Student: The target is a bacterial polysaccharide deacetylase family protein, possibly just one domain of it: MILCFHELGKAVNPYCLPVNDFKKVIESNPEDELHFDDGRKGILALGEDYLKSIAPRSTIFIVPNFVKKMVPEHEKYSDFLDFEDIEKLIKLGFEIGSHSLTHCDLTKTIGYEWKEEIIYSKKWLEDRFQIKVEKFSWPYGRVNHWLQLEAERVYKYCYTLDSIMGIQRKIVLSEIQNP

The starting nanobody, numbered sequentially along its chain, is: QVQLVESGGGLVQAGGSLRLSCAASGRTFYLNAMGWFRQAQGKEREFVATIHLINGITYYTNSVKGRFTISRDDATNTVYLQMNSLKPEDTAIYYCAASSHNVKLIRRGYEGDLYWGQGTQVTVSS

In silico complex, binder last:
């Protein structure tokens, strides 16, 4: 199974999972791969030793615009990893993927906007961190058949949530109801 | 592109030891993990051991824990498998494998994502 997380910390919404709940889930599922979407800062609260121990099973999907603090209002419920944070996580053994350039719904892009989201996000990450980026995850898990085929020309692995068009992941949410 | 070359296989008596080596060449800078699989005659290829090349954490299949040790020479792109207290059921072709991705264990059906060596025969006689 591939478990998908977003933020770790106070459960201010369903995408924020308290650290103790996170640890319970992944320790109960020791064979599962771990994905962290958005590149949110709360993962750092796990501490270096714990992070190193889970790094070999983990991939963090970064939005370059969020690293550059170009964030839409609805995403501002937590902080994002900066350049130094990402360098540290790479050194601890985390793999990096792309979560698109801007975190838009790519199914609503027009013209060549999808190329910027898919291709330029890969190049930006590879150039900035001197890494190979071969994993992509769809913002909101939203994809169509044509987009999936185009993304597979750029990335080896393209991940979804519920869609069978790509590699499915299980989102892990807190028990909090929408406020 | 990555090439993997195994060595160190052979015939050994039960209770004996062997050390396998795997040398990686080519575009090895991006490798995240190296490890060993084995395939006995008439069986599917199975995971044996892996080492994470970034942070050094190792994993073993249960049947080899305490008997086999995977290690890496940091100065070279070479991974070793020290096999002690060998049993006849350890008889197999041993394959070196490498990945550019984070993997904890290689699940059945993902073998196409790995770079593979040619294999080296290990035969343990009773």
């Amino acid at each position: 199974m591939i478990l998908c997380f977003h933020e770790l910390g106070k459960a201010v919404n369903p995408y924020c999972l308290p650290v103790n709940d996170f640890k319970k889930v992944i320790e109960s599922n020791p064979e599962d791969e771990l994905h962290f979407d958005d590149g949110r800062k709360g993962i750092l609260a796990l501490g270096e030793d714990y992070l190193k121990s889970i790094a070999p099973r983990s991939t963090i999907f970064i939005v370059p615009n969020f690293v550059k603090k170009m964030v839409p209002e609805h995403e501002k419920y937590s902080d994002f990893l900066d350049f130094e944070d990402i360098e540290k996580l790479i050194k601890l053994g985390f793999e990096i993927g792309s979560h698109s350039l801007t975190h838009c719904d790519l199914t609503k892009t027009i013209g060549y906007e999808w190329k910027e989201e898919i291709i330029y996000s890969k190049k930006w990450l590879e150039d900035r961190f001197q890494i190979k980026v071969e994993k992509f995850s769809w913002p909101y898990g939203r994809v169509n058949h044509w987009l999936q085929l185009e993304a597979e020309r750029v990335y080896k692995y393209c991940y979804t949530l519920d869609s069978i068009m790509g590699i499915q992941r299980k989102i892990v949410l807190s028990e909090i109801q929408n406020p | 592109q990555v090439q993997l070359v195994e060595s160190g296989g052979g015939l050994v008596q039960a209770g004996g030891s062997l050390r396998l080596s795997c040398a990686a060449s080519g575009r090895t800078f991006y490798l995240n993990a190296m490890g060993w699989f084995r395939q006995a005659q008439g069986k599917e290829r199975e995971f044996v051991a892996t080492i994470h090349l970034i942070n050094g954490i190792t994993y073993y299949t249960n049947s080899v824990k305490g008997r086999f040790t995977i290690s890496r020479d940091d100065a070279t792109n070479t991974v070793y498998l020290q096999m002690n207290s060998l049993k006849p059921e350890d008889t197999a072709i041993y394959y070196c494998a490498a990945s550019s991705h984070n993997v904890k264990l290689i699940r059945r059906g993902y073998e196409g994502d790995l770079y593979w060596g040619q294999g080296t025969q290990v035969t343990v006689s009773s």

Tutor: Every structure and outcome here comes from computation rather than laboratory measurement.

Student: The first trial makes K104L and L105P in the binder's CDR3. What happens?

Tutor: The pair is strongly disfavored by the calculation. K104 originally hydrogen-bonds to the backbone of target P30, while L105 has no consistent partner. The variant has no reliable docked arrangement. Leucine cannot make that bond and proline restricts the loop, so either could be responsible. The start remains the working design.

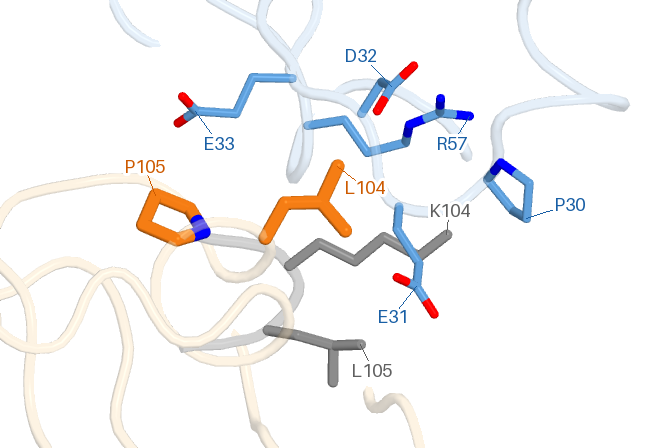
K104L and L105P near target P30, E31 and E33, with old side chains in gray, new ones in orange and target residues in blue. Each close-up shows one of several predicted models, with close polar atoms joined by dashes; only those that persist from model to model count as bonds in the text.

Student: What about Y59H in CDR2 with H101K in CDR3?

Tutor: Together they are expected to hurt badly. Y59 rests against target P56. H101 hydrogen-bonds to target E95 and E134 and also lies against K135 and Y157. Lysine might seem suited to those glutamates, but it lacks histidine's compact ring. The variant cannot be placed with confidence, and the two mutations' effects cannot be separated.

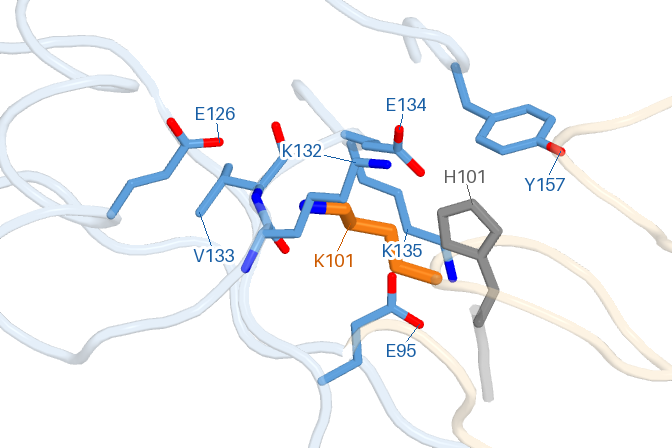
H101K laid onto the earlier design's pose, near target E95, E134, K135 and Y157.

Student: How does N102T in CDR3 fare?

Tutor: It underperforms in silico by a wide margin. N102 hydrogen-bonds to the backbone of target A55, S58 and G93, sits against P56 and E95, and bonds to E95 through its own backbone. Shorter, branched threonine probably cannot reproduce the amide's network, and no dependable binding mode remains.

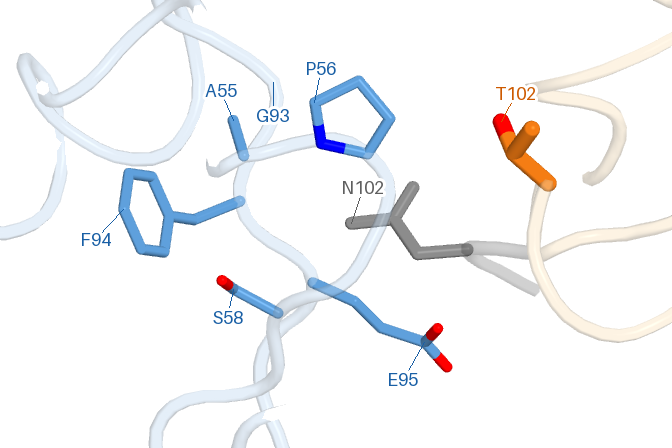
N102T laid onto the earlier design's pose, among target A55, P56, S58, G93 and E95.

Student: And S100V, in the same loop?

Tutor: The calculation heavily disfavors it. S100 only grazes target E95 and E134, yet with valine the docking becomes uncertain. Such faint contacts don't explain the loss, though a greasy, branched side chain may sit poorly beside these acids.

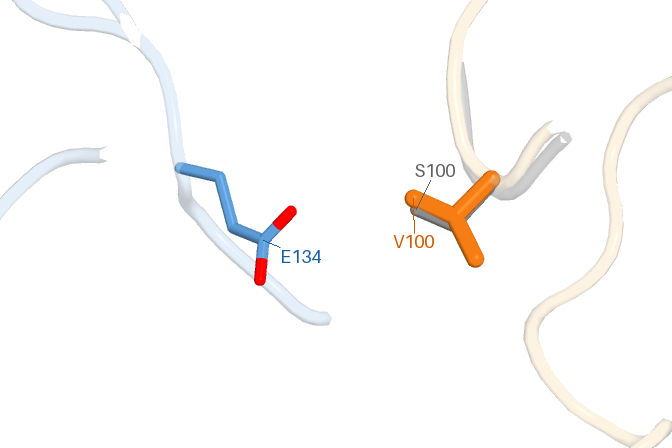
S100V beside target E134.

Student: Next comes F29S in CDR1 with S100E.

Tutor: This pair outperforms the working design in silico. F29 only brushes target Q130, and S29 has no lasting contact. E100 forms a salt bridge with target K132, although it also approaches the like-charged E134. The bridge is a plausible source of the gain, but neither mutation is tried alone. Both are carried forward.

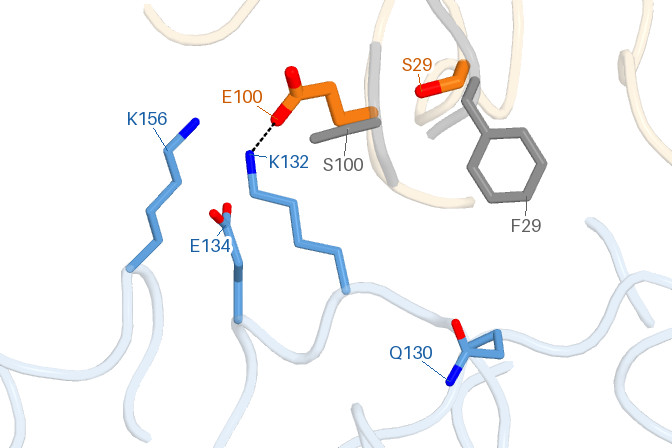
S100E and F29S with target Q130, K132, E134 and K156.

Student: What does I54M do in CDR2?

Tutor: It is expected to hurt a great deal. I54 lies against target G93, where the absence of a side chain allows a close approach. Methionine is also hydrophobic, but longer and more flexible, and the variant has no trustworthy placement. Shape seems to matter here, so isoleucine stays.

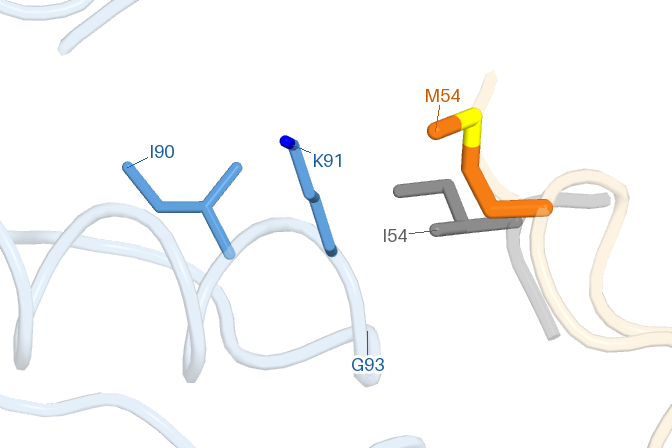
I54M laid onto the earlier design's pose, near target I90, K91 and G93.

Student: How about Y30H in CDR1?

Tutor: The calculation is essentially indifferent. Y30 leans on target K132, and H30 does the same, suggesting that either flat ring can supply this contact. The working design keeps tyrosine.

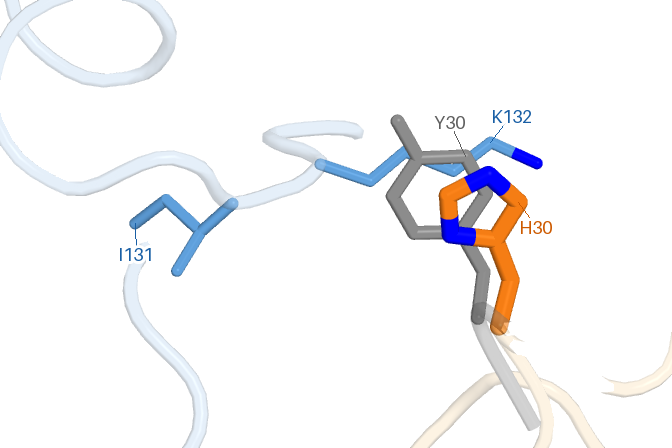
Y30H beside target I131 and K132.

Student: Then Y30K together with Y59D?

Tutor: That combination falls far behind, underperforming in silico. The tyrosines rest on target K132 and P56, and without them no convincing complex emerges. Lysine could repel K132, while aspartate offers little nonpolar surface for P56. Either or both may contribute.

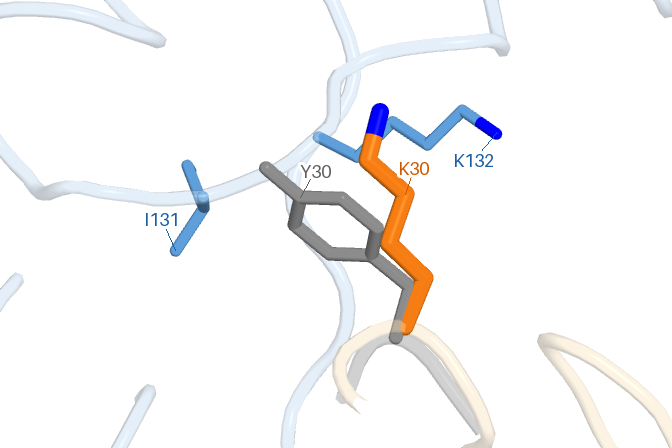
Y30K laid onto the earlier design's pose, beside target I131 and K132.

Student: What follows from E100K and R107Q, both in CDR3?

Tutor: They are disfavored by the calculation. K100 trades the salt bridge to target K132 for one to E134, but brings its positive charge close to K132 and K156. Meanwhile, R107's contact with target M1 gives way to Q107 skimming E31. The patch may prefer an acid at binder position 100, though the second mutation clouds that inference.

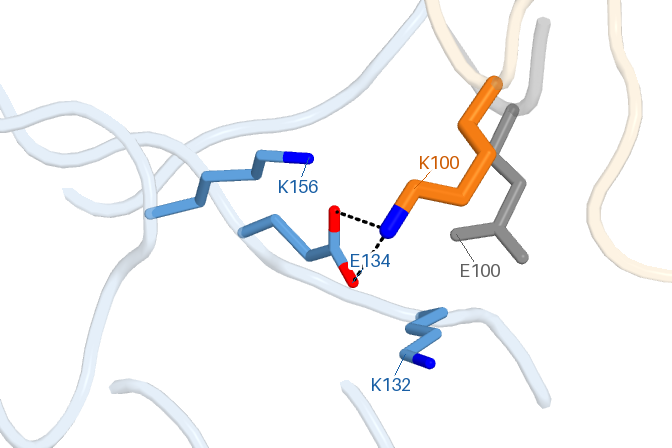
E100K among target K132, E134 and K156.

Student: And H101M by itself?

Tutor: It is expected to hurt severely, leaving the binder's position unresolved. Methionine cannot replace histidine's hydrogen bonds to target E95 and E134, and has no ring to set against K135 and Y157. Along with the earlier lysine variant, this suggests that the site needs both polarity and a particular shape.

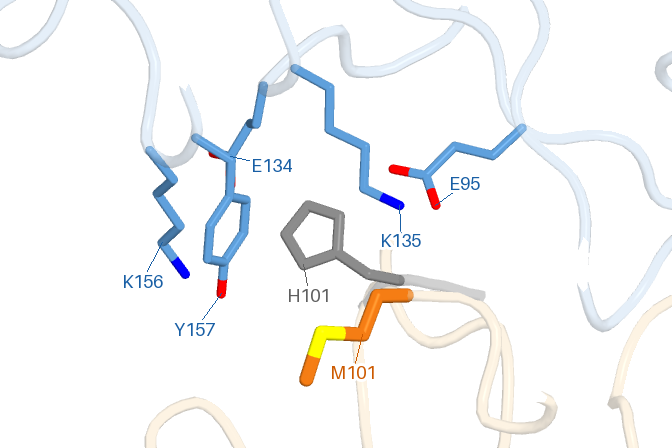
H101M laid onto the earlier design's pose, near target E95, E134, K135 and Y157.

Student: What does Y59F change?

Tutor: It performs about equally in silico and is not adopted. F59 covers target P56 as tyrosine does, and binder L105 picks up a contact with target E31. The hydroxyl appears dispensable, with the aromatic ring providing the surface against proline.

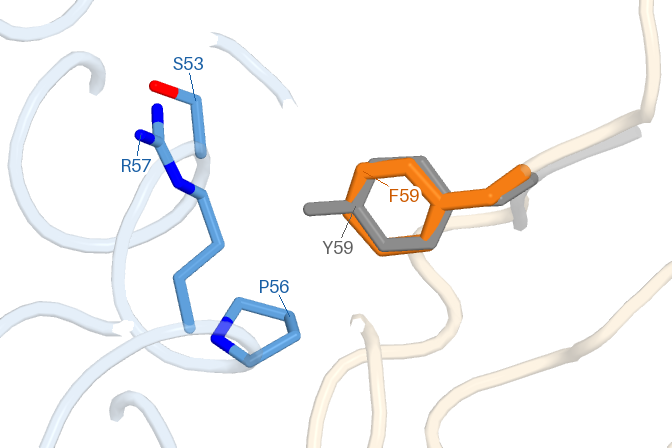
Y59F near target S53, P56 and R57.

Student: What about H52Y in CDR2 plus N102G?

Tutor: The calculation disfavors this pair sharply. H52 fits against target P56 and G93, where a larger tyrosine might be crowded. Glycine removes the amide through which N102 grips the target's backbone. No reliable arrangement is found. That agrees with the N102T result, but leaves the effect of H52Y itself unknown.

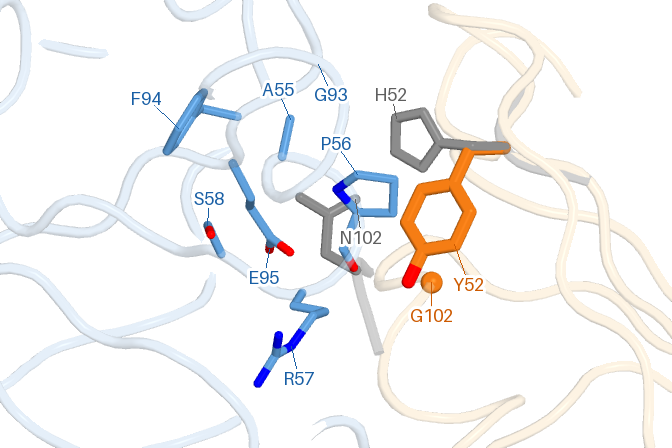
N102G and H52Y laid onto the earlier design's pose, near target A55, P56, S58, G93 and E95.

Student: How does N32Y in CDR1 turn out?

Tutor: It is expected to help, and joins the working design. N32 hardly reaches target E95, whereas Y32 settles against it. The larger ring probably fills spare room beside a residue that binder H101 and N102 already engage.

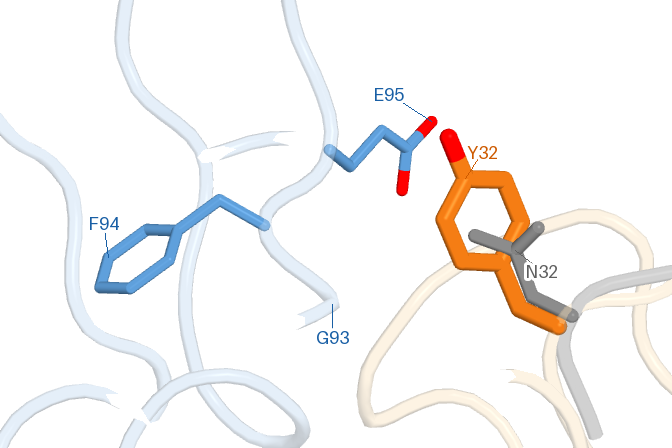
N32Y near target G93, F94 and E95.

Student: And V103Q in CDR3?

Tutor: This mutation is favored by the calculation and is also kept. V103 touches target E33 and makes a backbone-to-backbone hydrogen bond with P56. Q103 preserves both, adds a hydrogen bond to the backbone of target E31, and lies against R57. A longer, polar side chain seems better suited to this charged neighborhood.

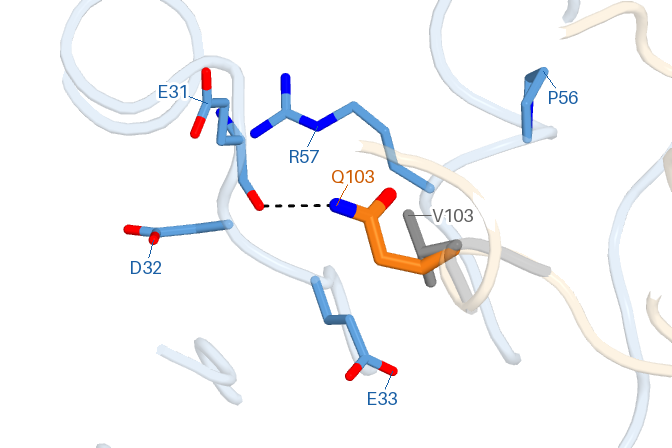
V103Q among target E31, E33, P56 and R57.

Student: What happens with K104Y and D113P in CDR3?

Tutor: They underperform the working design in silico. By now, K104 forms a salt bridge with target E33 and rests on Y157, whereas Y104 finds no stable contact. P113 still touches Y157 but loses the hydrogen bond that D113 makes to it. Either lost polar interaction could account for the decline.

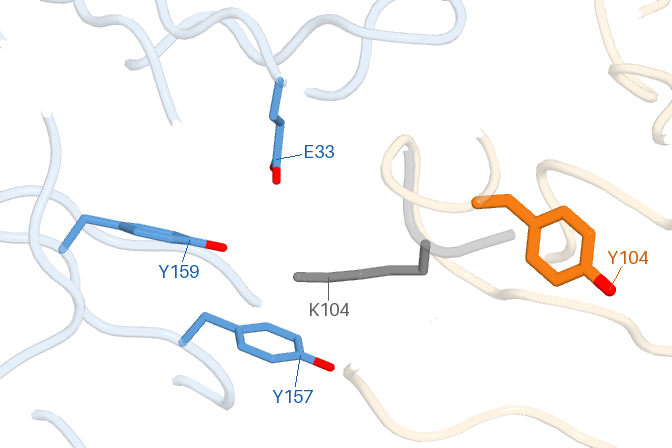
K104Y with target E33, Y157 and Y159.

Student: What about D113L?

Tutor: It is expected to hurt, so aspartate stays. Leucine remains against target Y157 but cannot hydrogen-bond to it. New contacts elsewhere, binder I57 with target S53 and binder R107 with target M1, do not compensate. Since proline also loses that bond, simple contact with Y157 appears insufficient.

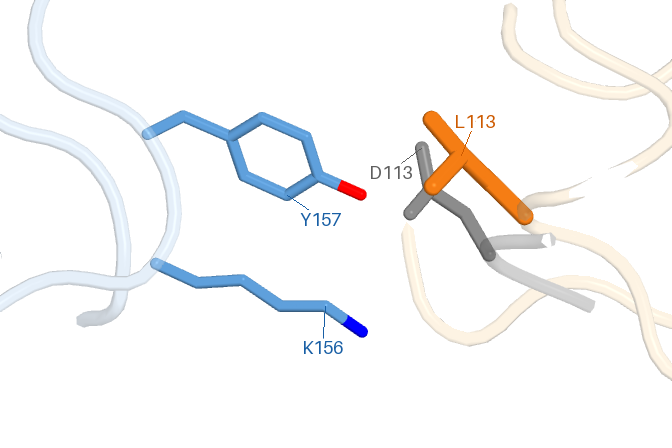
D113L beside target K156 and Y157.

Student: Which design is best overall?

Tutor: The one carrying F29S, N32Y, S100E and V103Q. It far outperforms the start in silico and has a confidently predicted interface, although whether it really binds is unknown. Its sequence is: QVQLVESGGGLVQAGGSLRLSCAASGRTSYLYAMGWFRQAQGKEREFVATIHLINGITYYTNSVKGRFTISRDDATNTVYLQMNSLKPEDTAIYYCAASEHNQKLIRRGYEGDLYWGQGTQVTVSS

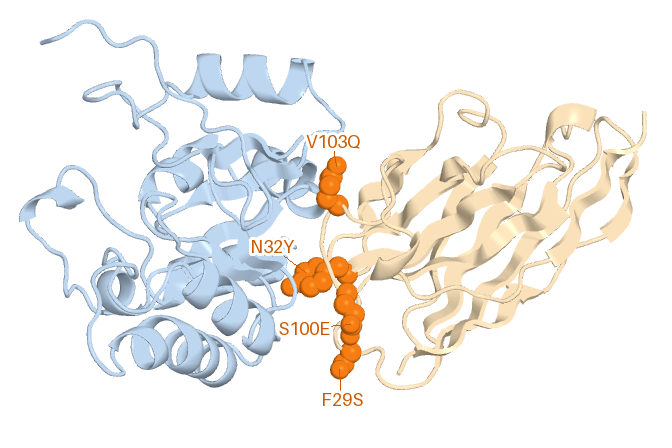
The whole final complex, with the target in pale blue, the binder in pale orange and side chains that differ from the start as orange spheres.

Student: So what does this target want from a binder?

Tutor: The predictions favor a precise polar core in CDR3. Binder H101 supplies a hydrogen-bonding ring for target E95 and E134, and N102 supplies an amide for the backbone of target A55, S58 and G93. Around them, the favored design has glutamine at 103 reaching target E31, aspartate at 113 bonding to target Y157, and complementary charges: binder E100 with target K132, and binder K104 with target E33. Support for those two charges comes from paired mutations, so it is less direct.

In the other loops, the predictions favor close-fitting surfaces: tyrosine at 32 against target E95, isoleucine at 54 against target G93, and rings at 30 and 59 against target K132 and P56. Histidine serves about as well at 30, as does phenylalanine at 59. Binder H52 and I57 also cover target P56, and N55 bonds to the backbone of target K52 and L92, though none is tested alone.

The predictions argue against hydrophobic replacements at binder positions 100, 101 and 113, and against assuming that similar residues are interchangeable: both I54M and N102T look conservative, yet each is expected to hurt greatly.